# Antibody variants against the bacterial cysteine desulfuration protein SufE

The target, SufE: MQTLEEKKTELTAKLKQIPNKDERLKFIIEQGKAMPPMADKFKIDQFLVKGCISKAWLFPQLKDGRILFHADSEAMIVKGIIAILLQVYSEATPEEVLQEDGSFLADVGVTEHLSMNRRNGLANVLKMIQAYATAFKAQS

The starting antibody Fv: VH: QVQLQESGPGLVKPSETLSLTCTVSGFTDPKALRHWVRQAPGKGLEWLGVILPNDVAVYNTPFTSRLTISVDTSKNQFSLKLSSVTAADTAVYYCARLAGGFRWHWGQGTLVTVSS VL: EIVLTQSPDFQSVTPKEKVTITCRASQSVSSHLHWYQQKPDQSPKLLIKHASTLLSGIPSRFSGSGSGTDFTLTINSLEAEDAATYYCQQSNSLLYTFGQGTKLEIK

Backbone model:
Amino acid sequence: MQTLEEKKTELTAKLKQIPNKDERLKFIIEQGKAMPPMADKFKIDQFLVKGCISKAWLFPQLKDGRILFHADSEAMIVKGIIAILLQVYSEATPEEVLQEDGSFLADVGVTEHLSMNRRNGLANVLKMIQAYATAFKAQS
Amino acid sequence: QVQLQESGPGLVKPSETLSLTCTVSGFTDPKALRHWVRQAPGKGLEWLGVILPNDVAVYNTPFTSRLTISVDTSKNQFSLKLSSVTAADTAVYYCARLAGGFRWHWGQGTLVTVSS
Amino acid sequence: EIVLTQSPDFQSVTPKEKVTITCRASQSVSSHLHWYQQKPDQSPKLLIKHASTLLSGIPSRFSGSGSGTDFTLTINSLEAEDAATYYCQQSNSLLYTFGQGTKLEIK
Repeated sequence: MQTLEEKKTELTAKLKQIPNKDERLKFIIEQGKAMPPMADKFKIDQFLVKGCISKAWLFPQLKDGRILFHADSEAMIVKGIIAILLQVYSEATPEEVLQEDGSFLADVGVTEHLSMNRRNGLANVLKMIQAYATAFKAQS
Repeated sequence: QVQLQESGPGLVKPSETLSLTCTVSGFTDPKALRHWVRQAPGKGLEWLGVILPNDVAVYNTPFTSRLTISVDTSKNQFSLKLSSVTAADTAVYYCARLAGGFRWHWGQGTLVTVSS
Repeated sequence: EIVLTQSPDFQSVTPKEKVTITCRASQSVSSHLHWYQQKPDQSPKLLIKHASTLLSGIPSRFSGSGSGTDFTLTINSLEAEDAATYYCQQSNSLLYTFGQGTKLEIK
């Protein structure tokens, strides 16, 4: 089982190998297509990410001491960016999640593909990830 | 030692909003989770919801449309609002705080009666 | 929603006897299952966390076991002060749920 930091390092290296903005966008879209769709019964208001123009949902589950995050979105670019986030954050311990603020997305140029409104939505996704990890850590 | 105390009206008319405040005193962990739980007379415990750090709330499914939990960190308080109440909402309401190490602190509970 | 079903709902018990209360979850909760005692007109009191960890200050006659979907609270030699209602509660999901409760009375 890889750590969050190992997954982040591998993903960052892969993203930095992408030669230009157009190829990076294609990669992001491919990641969104690969993420399984969320069952409709979980697409309820309490899992809705606030402040997103395109609807996005984020739902956590605790499995064997690690958080399994589930997500979906109506917009493929948003779904792609969430998929990239979850490659790093999902199946990590609450402690690992809390140590990672998500700034690596900007460092690898992913946020260049987002409008200002969608950057606000991304910030709220990160807030929800952190809040869920805090809750599961308090239960330990 | 952490102490929690519920306050608010003990009688609420049907269709109105039930509003309670929990005041926390003593040493507190700012990352602790703030819960509301209720218990109808003669019935079991019912978890209502929690407010997490960064004001992210999670509500029990039947209450998602009627329940709001909020926090005022400057007063060391958190609150519950339950709209459109009926007689089925008559219960003892507990505030509770869950700190690291699965350590609970509970209020004494306050009875709220929904009646004309 | 993770439903917790306790058994029995009610039990009248002679002091000094062994009492067993079960809790069954509708899906696996791993070890994220906790036991509470509630006496009349009091808030709930946590006895056992994470299926089997006894909290400080709780008498050693209380024990818990199980994982996954089937859990047991045991009181090895019932005392009069143990007359109360007992609840299981899961924290595997952020949507916490309680069992319906088991009321113990002394014969």

The site centred on the target's C-terminal helix, from K127 to Q139, together with Q46, F47, P60, L62 and S140. Along the helix, the small alanines A131, A135 and A138 lay beside the aromatic Y132 and F136.

Antibody residues are marked heavy or light and numbered sequentially along each chain; unmarked residues belong to SufE. Nothing here rests on a measurement: every structure and outcome was computed. Each variant was compared with its parent, the best design up to that point.

Variant 1. With V to T at heavy position 58, computed binding was essentially unchanged, and the parent stayed. In CDR-H2, the valine had grazed Q46 and Y132, while the threonine grazed Q46 and F47. The two side chains are similar in size, and neither engaged the target closely.

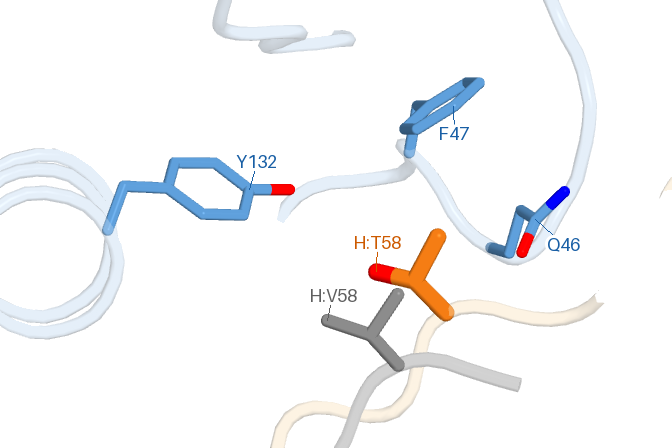
V to T at heavy position 58, with the old side chain in gray, the new one in orange and target Q46, F47 and Y132 in blue. Here and below, any dashes link polar atoms that lie close in one sampled model; the text counts only contacts that most of the models share.

Variant 2. The edit L to S at light position 95 was predicted to be very harmful and was dropped. This CDR-L3 leucine had only brushed Q46, yet the variant could not be placed reliably on SufE. So slight a contact does not explain the loss; the leucine may have supported the shape of its loop.

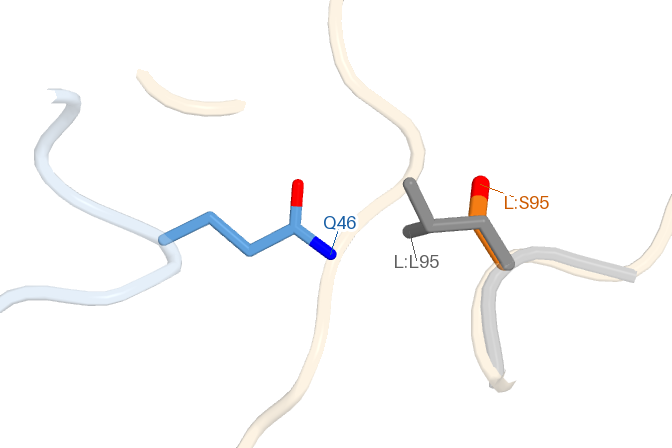
L to S at light position 95, shown with target Q46.

Variant 3. Changing P to N at heavy position 53 was predicted to be harmless but brought no gain, so the proline stayed. Both residues rested against T134, which suggests that this CDR-H2 contact did not require proline's rigid ring.

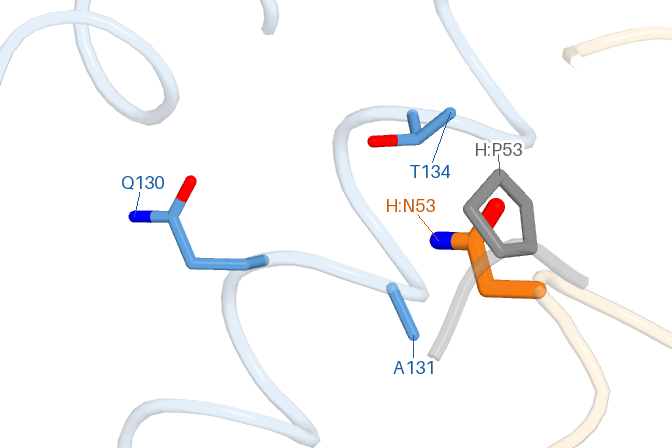
P to N at heavy position 53, with target Q130, A131 and T134.

Variant 4. After L to F at heavy position 33, computed binding went down sharply, and the parent was retained. The CDR-H1 leucine had sat against A135 and A138, whereas the variant had no dependable bound arrangement. Alanines let a partner come close to a helix, probably leaving too little room here for a rigid ring.

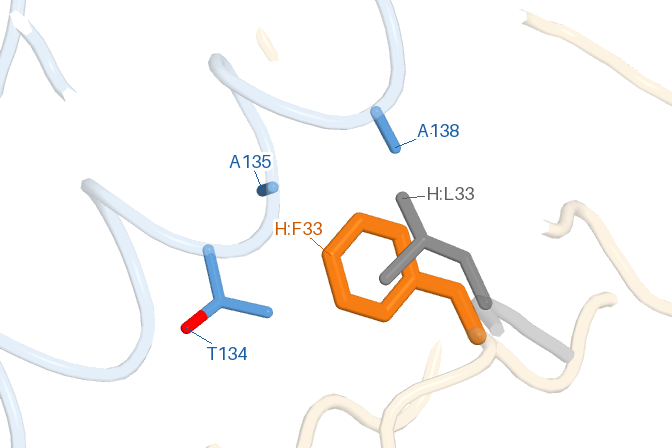
L to F at heavy position 33, with target T134, A135 and A138.

Variant 5. With V to L at heavy position 58, the antibody was predicted to bind better and became the new parent. Where valine had skimmed Q46 and Y132, leucine settled against F47. Its extra carbon plausibly gave it a reach toward that ring that valine and threonine lacked. Elsewhere, heavy N54 met A131 and light S30 hydrogen-bonded to the D64 backbone, while heavy L52 and heavy V56 lost contacts with the helix.

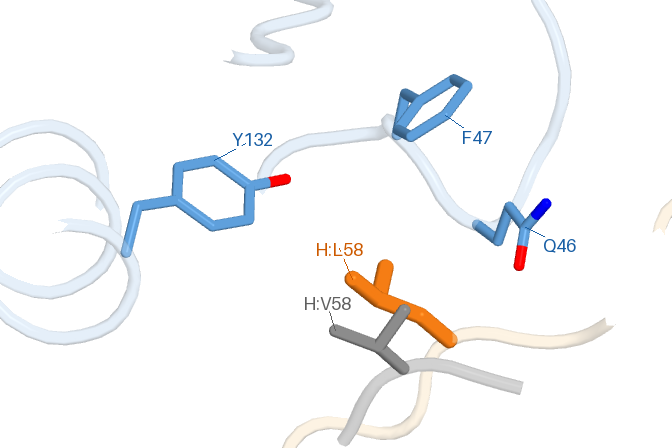
V to L at heavy position 58, with target Q46, F47 and Y132.

Variant 6. The edit L to Y at heavy position 33 gave a design far inferior by the score, and it was set aside. Leucine's fit against A135 and A138 again gave way to a complex that could not be modelled with confidence. Since phenylalanine had done the same, the ring was a likelier cause than tyrosine's hydroxyl.

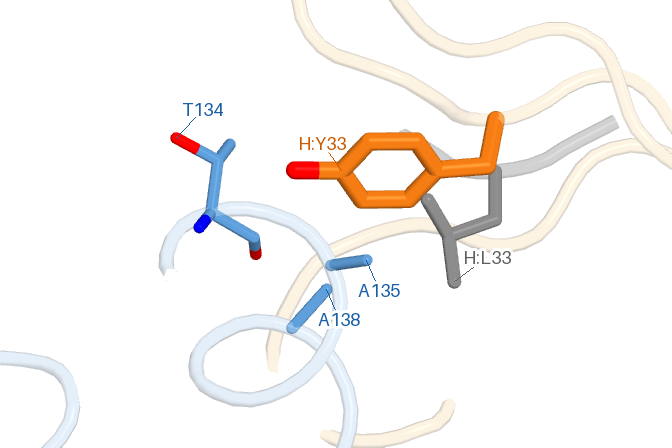
L to Y at heavy position 33, with target T134, A135 and A138.

Variant 7. With L to D at light position 94, the antibody was predicted to bind far more weakly, so the leucine stayed. From CDR-L3 it had nestled among Y132, A135 and F136; with aspartate, no trustworthy placement emerged. Burying a carboxylate in this hydrophobic patch would probably strip away its water with little in return.

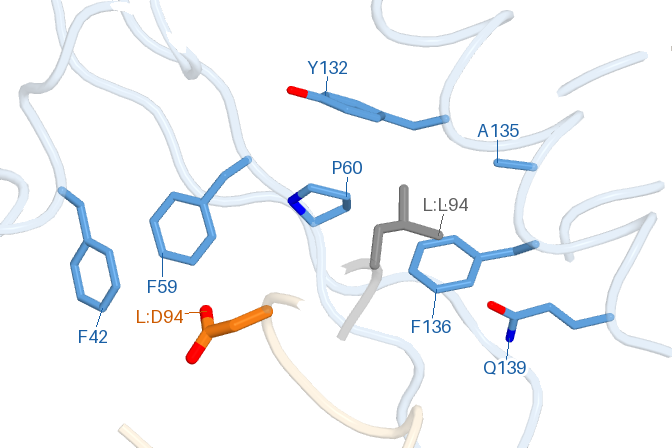
L to D at light position 94, laid onto the earlier design's pose, with target residues including Y132, A135 and F136.

Variant 8. Changing G to S at heavy position 100 left computed binding about level, and the edit was not kept. Both residues made only glancing contact with A138. This CDR-H3 position apparently accepted a small side chain without profiting from it.

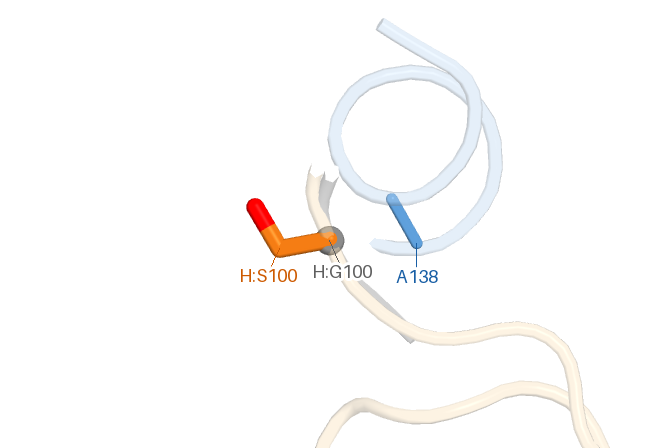
G to S at heavy position 100, shown with target A138.

Variant 9. After L to Y at light position 94, computed binding went down steeply, and the parent stood. Tyrosine kept the contact with Y132, reached P60 and hydrogen-bonded to Q46, but gave up A135 and F136. The antibody shifted on the target, and heavy L33 also lost A135. The new hydrogen bond apparently could not make up for the disturbed fit.

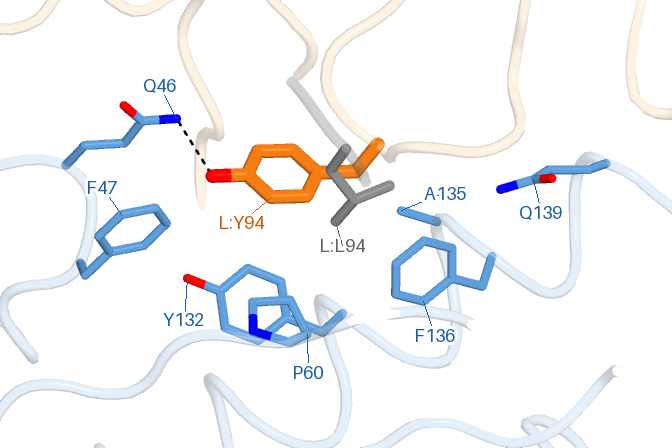
L to Y at light position 94, with target residues including Q46, P60, Y132, A135 and F136.

Variant 10. The edit Y to L at light position 96 was predicted to be helpful and was carried forward. The CDR-L3 tyrosine had pressed against Q139 and hydrogen-bonded to it, whereas leucine scarcely reached it. Light S30 also lost its hold on D64. However, heavy L52 regained A131 and A135, and heavy L58 added Y132. The smaller side chain may have let the heavy chain seat better on the helix.

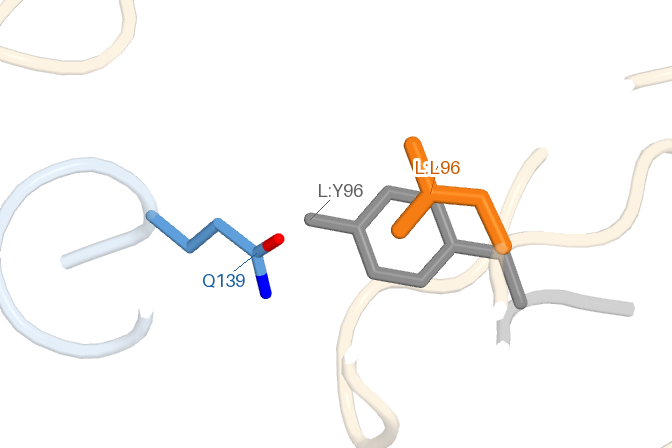
Y to L at light position 96, shown with target Q139.

Variant 11. With P to H at heavy position 53, the antibody was predicted to bind about as well as the parent, which was retained. Histidine touched T134 more lightly than proline had, suggesting that this contact contributed little.

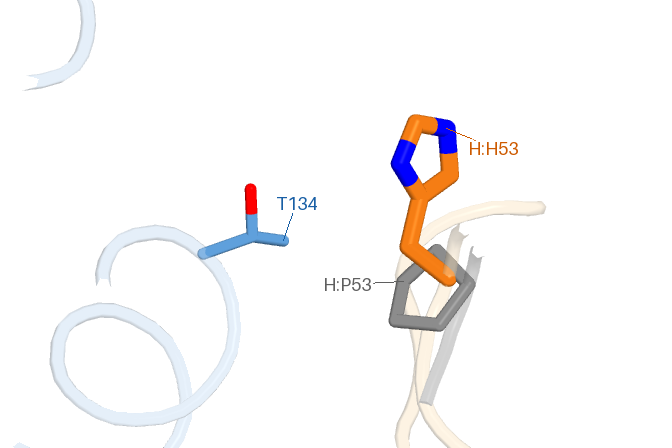
P to H at heavy position 53, shown with target T134.

Variant 12. Changing S to L at light position 93 made no clear difference to computed binding, and the serine stayed. It had lain at the fringe of F136 and Q139, while leucine leaned from CDR-L3 onto F59 and Q61. Hydrogen bonds appeared elsewhere, but heavy L52 lost A135, heavy L58 lost Y132, and light S91 lost its backbone hydrogen bond to Q139. Gains and losses may have cancelled.

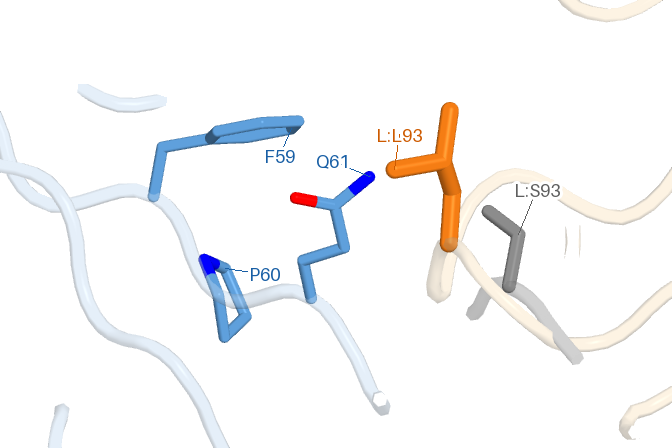
S to L at light position 93, with target F59, P60 and Q61.

Variant 13. The edit G to K at heavy position 101 was predicted to be harmless but no better, and was not adopted. Like glycine, lysine at this CDR-H3 position only skirted A138 and S140, and its charge found no partner. A new backbone hydrogen bond between heavy F102 and A138 brought no evident advantage.

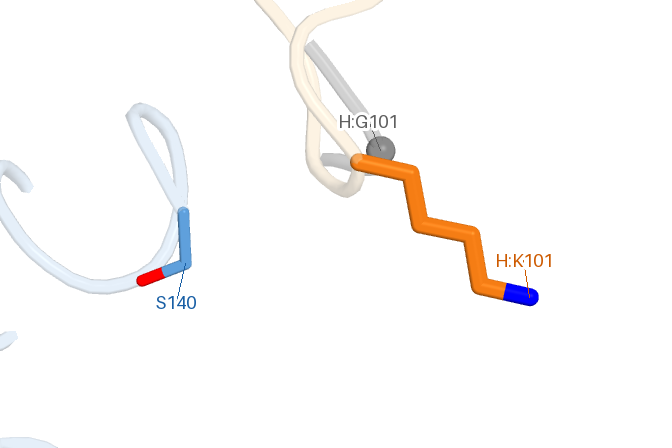
G to K at heavy position 101, shown with target S140.

Variant 14. With L to W at heavy position 52, the antibody was predicted to bind worse, so the parent remained. Tryptophan kept this CDR-H2 position's contacts with A131, Y132 and A135 and added a hydrogen bond to the A131 backbone. Despite other gains, heavy K31 and heavy P53 lost T134, and heavy L33 lost A138. The bulky indole may have lifted its neighbours off the helix.

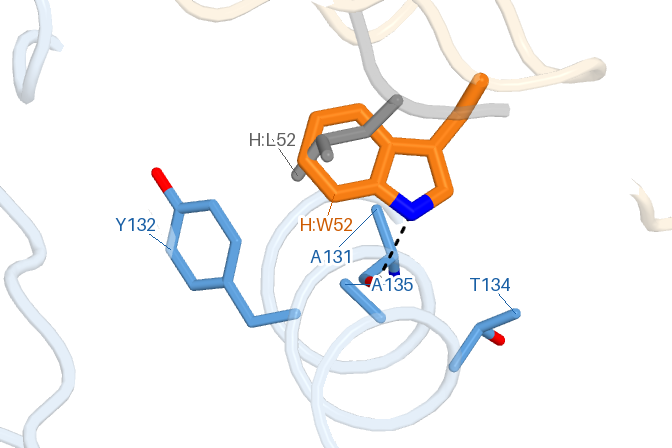
L to W at heavy position 52, with target A131, Y132, T134 and A135.

Variant 15. Changing L to F at light position 94 was predicted to be very harmful, and the edit was dropped. Phenylalanine lay against Q46, F47, P60 and Y132 but, like tyrosine, let go of A135 and F136. Hydrophobicity alone therefore seemed insufficient; leucine's size and branched shape probably mattered too.

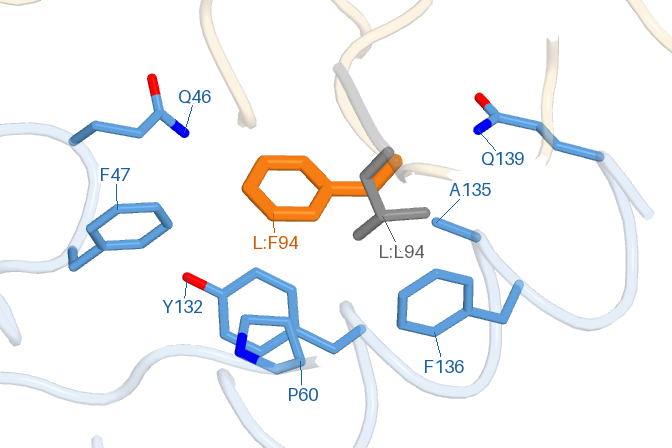
L to F at light position 94, with target residues including F47, P60, Y132, A135 and F136.

Variant 16. With G to E at heavy position 100, the antibody was predicted to bind more tightly, and the edit was kept. Glycine had hardly reached A138, whereas glutamate lay alongside K137 and formed a salt bridge with it. Because serine had made no difference, length and negative charge were the likely advantages. Heavy N54 also gained contact with K127 and heavy F102 a backbone hydrogen bond with A138, while heavy L98 lost Q139.

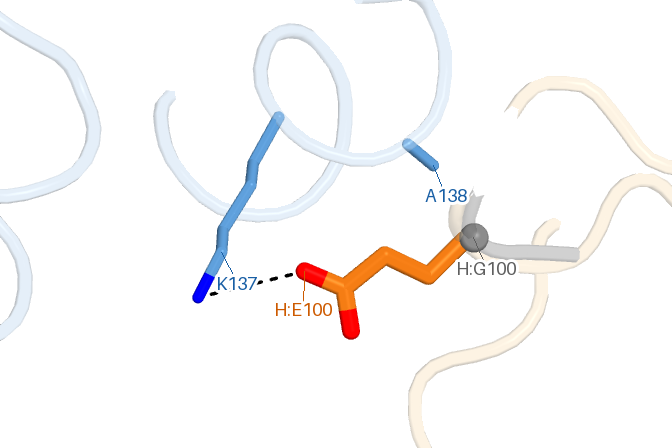
G to E at heavy position 100, with target K137 and A138.

The best design was variant 16, which combined V to L at heavy position 58, Y to L at light position 96 and G to E at heavy position 100. It was predicted to bind far better than the start, and its interface was modelled with confidence.

Its sequence: VH: QVQLQESGPGLVKPSETLSLTCTVSGFTDPKALRHWVRQAPGKGLEWLGVILPNDVALYNTPFTSRLTISVDTSKNQFSLKLSSVTAADTAVYYCARLAEGFRWHWGQGTLVTVSS VL: EIVLTQSPDFQSVTPKEKVTITCRASQSVSSHLHWYQQKPDQSPKLLIKHASTLLSGIPSRFSGSGSGTDFTLTINSLEAEDAATYYCQQSNSLLLTFGQGTKLEIK

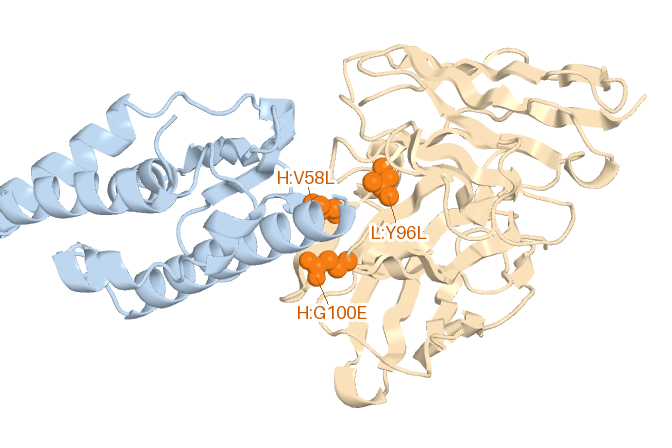
The final complex, with SufE in pale blue, the antibody in pale orange and the side chains that differ from the start as orange spheres.

The predictions favored an interface carried by leucines against the C-terminal helix: heavy L33 on A135 and A138, heavy L52 on A131, Y132 and A135, and light L94 on Y132, A135 and F136. Around this core, they favored a hydrophobic side chain long enough to reach F47 at heavy position 58, an acidic one reaching K137 at heavy position 100, and leucine over tyrosine at light position 96. Heavy positions 53 and 101 and light position 93 tolerated the edits tried. The predictions argued against serine at light position 95, aspartate at light position 94, and aromatic rings in place of the core leucines, even rings that offered a new hydrogen bond.